# Reading a nanobody interface against a STAS domain protein

The target is a STAS domain-containing protein. The binding site spans its N-terminal stretch, a neighboring helix, and a short strand with nearby loops.

Target sequence: MSSPATSLLPETLDTSAAGPLRIALLDRIDRGEPVRLDGSEVTRAGLACLQVLASARATAAEQDVDFRLDQPSEALARMIALAGLDAALGLPGDDDRDLAA

The binder is a 122-residue nanobody, whose framework carries the loops CDR1, CDR2 and CDR3.

Starting sequence: EVQLVESGGGVVQPGGSLRLSCAASGFTFSFHDMYWYRQAAGIERELIASISFFGGIRYADSVKGRFTISRDNSENTMYLQMNSLRAEDTGLYYCVKENVGPRGEPPGSDVWGQGTLVTVSS

This is the structural model for those sequences.
């Protein structure tokens, strides 16, 4: 029985993780494999890792490879919004959510 | 060719421990999510633990707190440490590599090991 590949992000995405994350994501994208990440357990994320995720999404789009960040935790979503990377990561912005309210 | 070889199964008493290993070859191990499944007789396979290519870990509720998944990318090996074993943990334990199917293939030709048998009985 197959299941969709959704890779769980660890609780902490610090600067030292950025290099290995970039290499692994680009390898998967270069092989044409969809990248589906589950952000539900992230409690801390540094700017370097967020930029790696955004850059990988852009690279995936250029190569017509599906890239999805699913279920970002509240902490992860706040860090993405603070960094201004909502659109780069395919997420609705806080301004849009506030306006809809 | 992708190969996954499980080992470490055996017969153990309730409350005992076993450590399973999965030796992987034929792919870049460190770039792939890996899984442990188990199957008791007459029951569907159960996903019991996963470890993502970046080290994110998830467990089924039935094993949480008793089992620990890990990986050693330098040895191309995944492990499952099983503590406080119970009779209901008896089954065939499989190491699984996801195979997402590039370029127009559907996902779902995951690669499975042969399985290693764990029997928990007094």
């Amino acid at each position: 029985m197959s299941s969709p590949a959704t890779s769980l992000l660890p609780e902490t995405l610090d600067t030292s993780a950025a290099g290995p994350l970039r290499i692994a994501l680009l390898d998967r994208i270069d092989r044409g494999e969809p990248v589906r990440l589950d952000g539900s357990e992230v409690t801390r994320a540094g700017l370097a890792c967020l930029q790696v995720l955004a850059s990988a999404r852009a690279t995936a789009a250029e190569q017509d490879v599906d890239f999805r960040l699913d279920q970002p935790s509240e902490a992860l979503a706040r860090m993405i919004a603070l960094a201004g990377l909502d659109a780069a990561l395919g997420l609705p912005g806080d301004d849009d959510r506030d306006l809809a309210a | 060719e992708v190969q996954l070889v499980e080992s470490g199964g055996g017969v153990v008493q309730p409350g005992g421990s076993l450590r399973l290993s999965c030796a992987a070859s034929g792919f870049t191990f460190s770039f792939h999510d890996m899984y442990w499944y188990r199957q008791a007789a007459g029951i569907e396979r159960e996903l019991i633990a996963s470890i993502s290519f970046f080290g994110g870990i998830r467990y089924a509720d039935s094993v949480k707190g008793r089992f620990t998944i890990s990986r050693d990318n330098s040895e191309n090996t995944m492990y499952l440490q099983m503590n406080s074993l119970r009779a209901e943990d008896t089954g065939l334990y499989y190491c699984v590599k996801e195979n997402v199917g590039p370029r127009g293939e559907p996902p779902g030709s995951d690669v499975w090991g042969q399985g290693t048998l764990v029997t928990v009985s007094s």

Nothing here is measured in a lab: structures and outcomes alike are computed predictions. Each round alters the template, meaning the best design so far. Numbering runs sequentially along each chain, without an antibody scheme, and residues belong to the binder unless marked as the target's.

## Round 1: G56I and P107S

G56 in CDR2 grazes target L8, L9 and P10, while P107 in CDR3 has no lasting partner. The modeled pair of changes appears to impair binding, so the template stays. No reliable pose emerges. A branched isoleucine may crowd the target chain, though losing proline could also loosen CDR3.

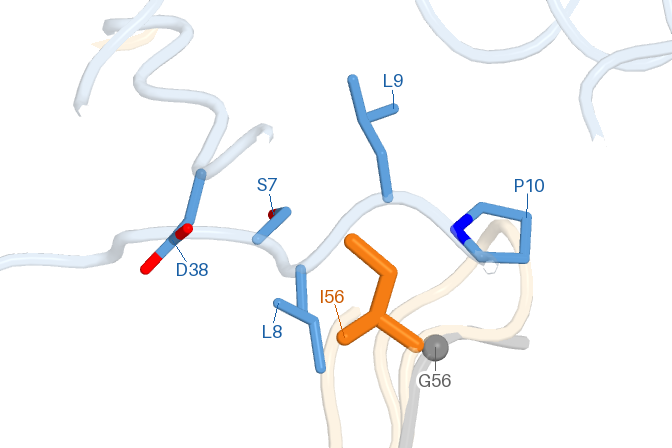
G56I laid onto the earlier pose, with the old side chain gray, the new one orange, and target S7 to P10 and D38 blue. Each close-up shows one of several predicted models, with close polar atoms joined by dashes; a bond that most other predictions lack is treated as absent in the text.

## Round 2: F54A

F54 in CDR2 rests against target P10, L13, A17, P20 and L21. The predicted outcome of trimming it to alanine is a large gain of affinity, and F54A enters the template.

A54 only brushes target L8, L9, P10 and L21, while binder R58 gains a salt bridge to target E41. The ring may have been too bulky to let the rest of CDR2 settle, a reminder that touching more residues need not mean fitting better.

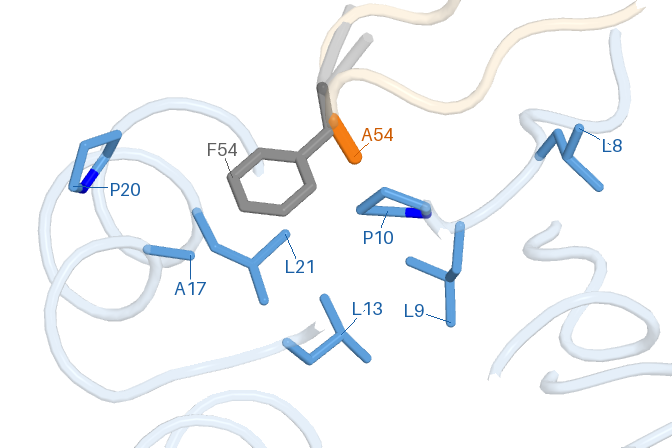
F54A beside target P10, L13, A17, P20 and L21.

## Round 3: F31N and A54D

F31 in CDR1 lies against target I23, A24 and D27, and its backbone hydrogen-bonds to target R28. A54 sits lightly among target leucines and a proline. With both changes, the binder is predicted to hold the target far less firmly. Its placement becomes uncertain. Both substitutions bring polar groups to largely nonpolar surfaces, where shedding water is probably costly.

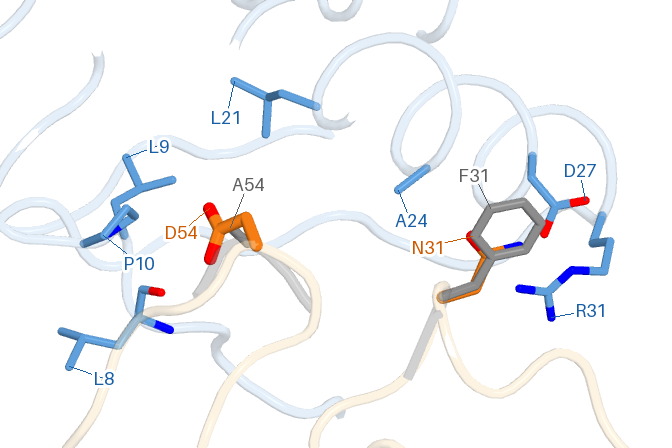
F31N and A54D laid onto the earlier pose, near target L8, P10, L21, A24 and D27.

## Round 4: D33T and G56F

D33 in CDR1 hydrogen-bonds to target S7, and G56 shares a backbone hydrogen bond with target L8. The computed effect on binding is a large decrease, and no dependable pose remains. Threonine may fail to replace the carboxylate's bond, or phenylalanine may push the backbones apart.

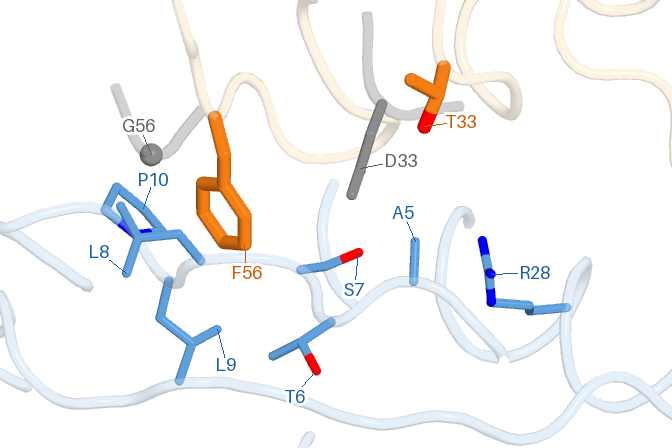
G56F and D33T with target A5 to P10 and R28.

## Round 5: H32Y and G101A

H32 in CDR1 skims target R28 and R31, and G101 in CDR3 skims target E33 and P34. The pair is predicted to be affinity-enhancing, and both changes join the template.

Their own contacts stay faint: Y32 adds target E33, and A101 keeps only target P34. Elsewhere, Y35 now meets target S3 and P4, and framework L47 meets target P4. A subtle reseating may explain the gain, but neither change can take the credit alone.

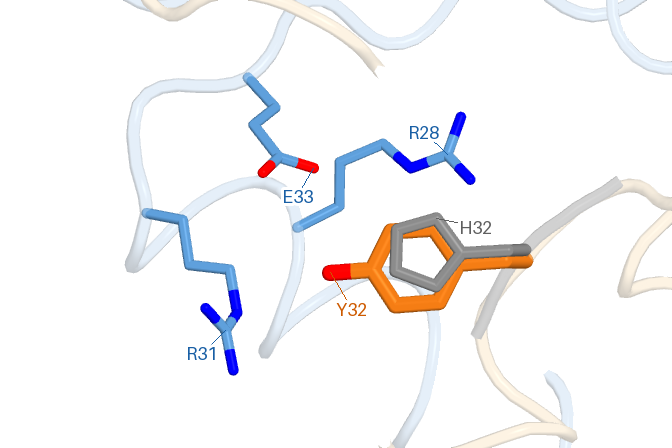
H32Y beside target R28, R31 and E33.

## Round 6: E98D and D110N

In CDR3, E98 forms a salt bridge with target R28, and D110 hydrogen-bonds to target S3. Versus the template, this variant is expected to bind worse. Both interactions survive, so the contacts do not explain the loss.

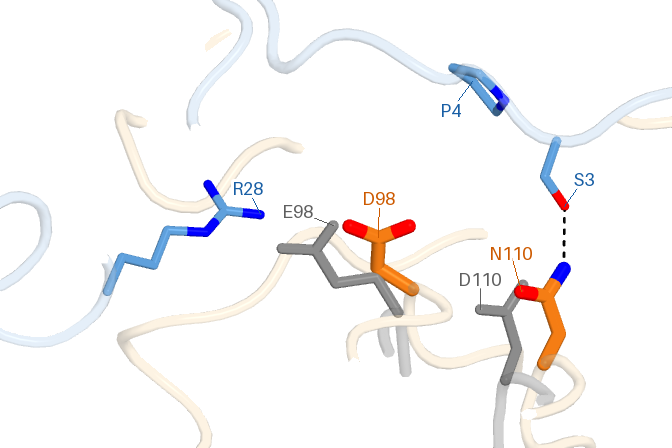
E98D and D110N with target S3, P4 and R28.

## Round 7: Y35F and G56R

Y35 in CDR1 leans on target S3 and P4, while G56 pairs with the backbone of target L8. Modeled together, the changes appear to impair binding severely. The binder cannot be placed with confidence. Crowding at position 56 would fit the earlier rounds, although the missing tyrosine hydroxyl may contribute.

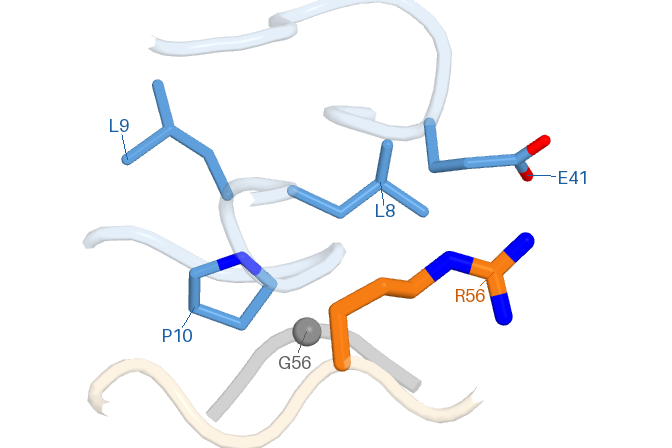
G56R near target L8, L9, P10 and E41.

## Round 8: G56M and D110S

G56 and D110 hydrogen-bond to target L8 and S3, respectively. The predicted outcome is a large loss of affinity, with no trustworthy pose. Branched, aromatic, charged and flexible replacements for G56 have now all accompanied losses. This suggests there is little room for a side chain, though none of them is tested alone.

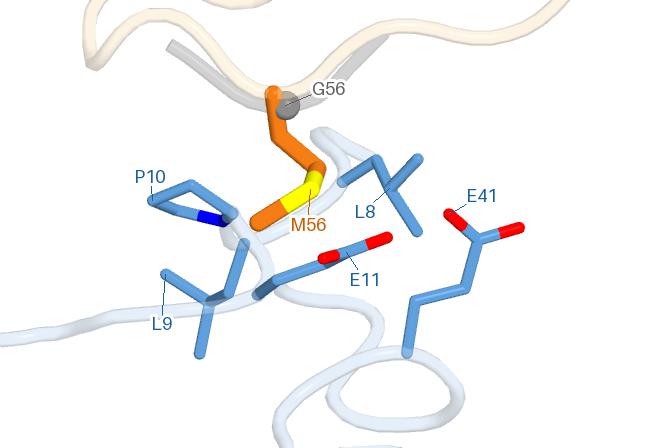
G56M laid onto the earlier pose, near target L8 to E11 and E41.

## Round 9: V100H and P102Q

In CDR3, V100 presses against target E33 and P34, and P102 against target G32. With these changes, the binder is expected to hold the target less firmly.

Both new residues make only glancing contact. D33 gains a salt bridge to target R28, but binder R103 loses one to target D64. Compact valine may fit this target loop better than polar histidine, though the glutamine's share is unknown.

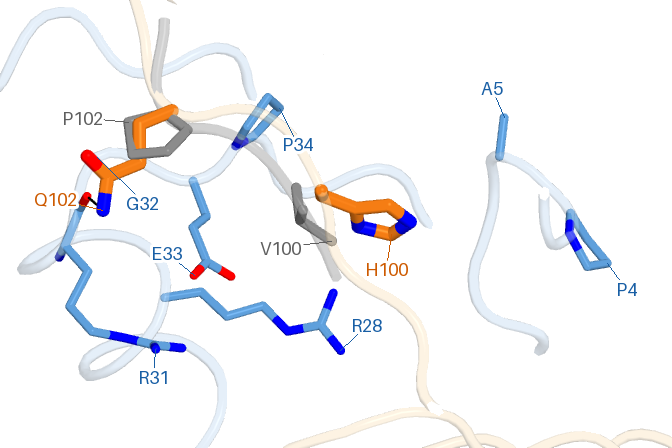
V100H and P102Q with target R28 and R31 to P34.

## Round 10: Y32S and F53L

Y32 lightly touches target R28, R31 and E33, whereas F53 in CDR2 nestles among target S7, L21, A24, L25, R28 and L37. The computed effect on binding is a decrease.

S32 has no stable contact, and L53 retains only target S7. The bridge from E98 to target R28 also disappears, along with some packing on the target's N-terminus. Leucine probably underfills the ring's pocket, although Y32S may add to the loss.

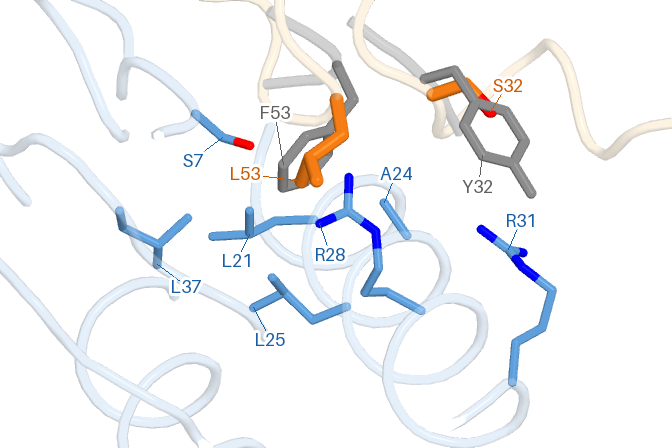
F53L and Y32S with target S7, L21, A24, L25, R28, R31 and L37.

## Round 11: G55I

G55 in CDR2 just reaches target P10. The change is predicted to be affinity-reducing.

I55 packs against that proline, F31 picks up target R31, and R103 bridges to target D66. However, F31 leaves target I23 and A24, and F53 leaves target L21. The added bulk seems to buy local contact at the expense of nonpolar packing on the helix.

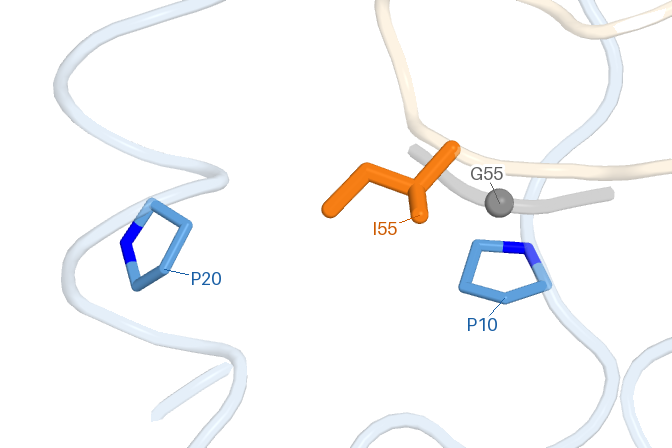
G55I with target P10 and P20.

## Round 12: P102R

P102 rests on target G32. Versus the template, the variant is predicted to bind about equally well, and it is not carried forward.

R102 keeps that contact and hydrogen-bonds to the backbone of target R31. Y32 also bonds to target R31, while F53 loses target L21. These shifts may cancel, and hydrogen bonds often add little when they merely replace bonds to water.

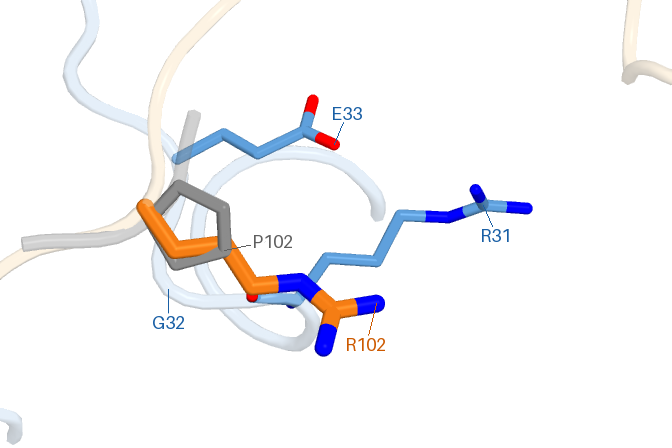
P102R beside target R31, G32 and E33.

## Round 13: S52I

S52 in CDR2 fits against target S7 and L8 and hydrogen-bonds to the latter's backbone. The modeled change appears to impair binding severely, leaving no credible pose. Isoleucine lacks the hydroxyl and adds bulk, so it probably both removes the bond and crowds the target chain.

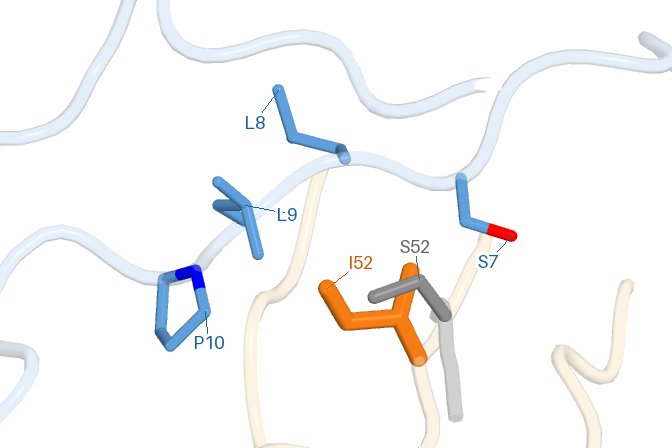
S52I beside target S7, L8, L9 and P10.

## Round 14: F31L

F31 covers target I23, A24 and D27, with a backbone hydrogen bond to target R28. The predicted outcome is a gain of affinity, and F31L enters the template.

L31 keeps the bond and lies against target A24, D27, R28 and R31. T28 gains a hydrogen bond to target R31 and R103 packs against target D64, although F53 gives up target L21 and R28. Leucine may follow the helix more comfortably while preserving the nonpolar character that asparagine lacks.

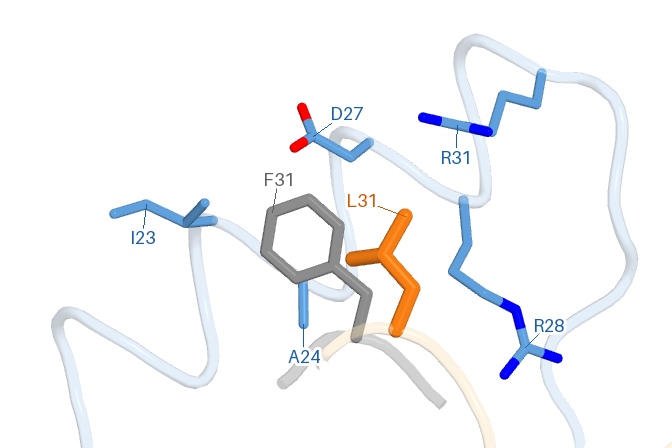
F31L with target I23, A24, D27, R28 and R31.

## Round 15: T28P

T28 in CDR1 hydrogen-bonds to target R31. With proline here, the binder is expected to hold the target about as firmly, so the template stays.

P28 rests against target R31 instead. P102 gains contact with target G32 and E33, while R103 loses its packing on target D64. The new packing may offset the lost bond.

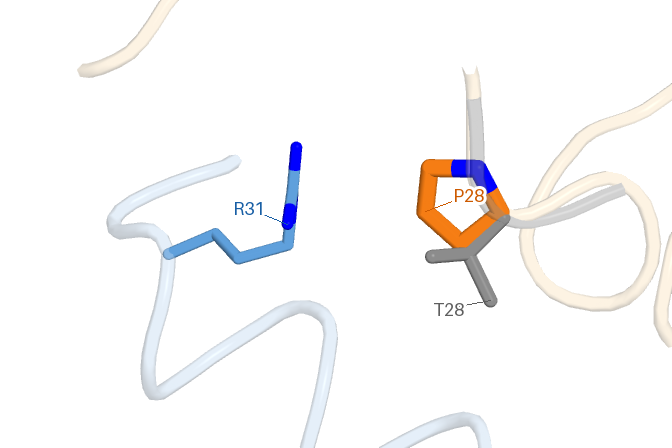
T28P beside target R31.

## Round 16: R58K

R58 in CDR2 lies against target L8 and forms salt bridges with target D38 and E41. Computed binding shows essentially no change, and the template keeps arginine.

K58 loses both bridges and only grazes target L8. The bridges may contribute little overall, perhaps because pairing the charges scarcely repays the cost of removing their water.

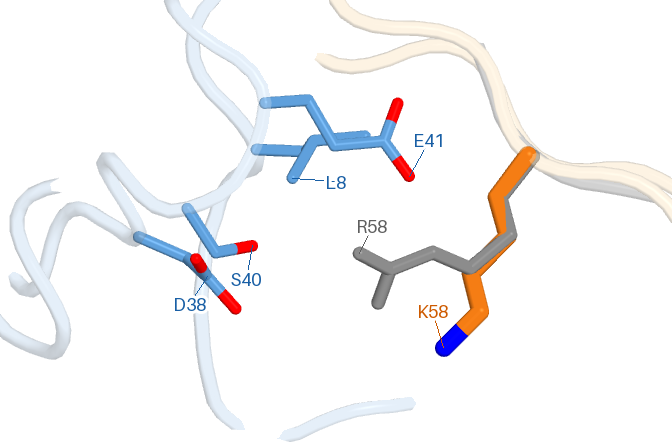
R58K with target L8, D38, S40 and E41.

## The resulting design: F31L, H32Y, F54A and G101A

The best design is the template from round 14. It has a confidently modeled interface and is predicted to bind far better than the start.

Final sequence: EVQLVESGGGVVQPGGSLRLSCAASGFTFSLYDMYWYRQAAGIERELIASISFAGGIRYADSVKGRFTISRDNSENTMYLQMNSLRAEDTGLYYCVKENVAPRGEPPGSDVWGQGTLVTVSS

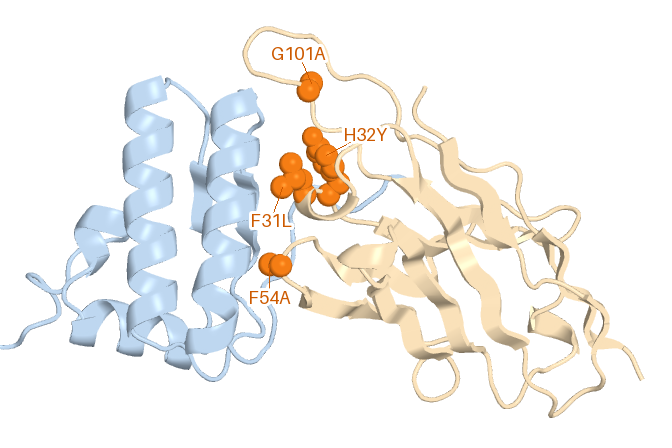
The whole final complex, with the target pale blue, the binder pale orange, and side chains that differ from the start as orange spheres.

## What this target wants from a binder

The predictions favor a compact CDR2 that hydrogen-bonds to the backbone of target L8 through S52 and G56. They prefer alanine to phenylalanine at 54 and glycine to isoleucine at 55, with aromatic F53 reaching target A24, L25 and L37. Along the target helix, they favor a medium-sized nonpolar residue at 31. Y32 and A101 are supported only as a pair.

The favored design also keeps D33 on target S7, E98 on target R28, V100 on target E33 and P34, and Y35 and D110 on target S3, though the evidence for each comes from paired changes. Framework Y37, R45 and L47 contact the target's N-terminus but are never varied. Positions 28, 58 and 102 tolerate proline, lysine and arginine, respectively.

The predictions argue against bulk at 52, 54, 55 and probably 56 and, more tentatively, against polar groups at 31 and 54 or a smaller side chain at 53.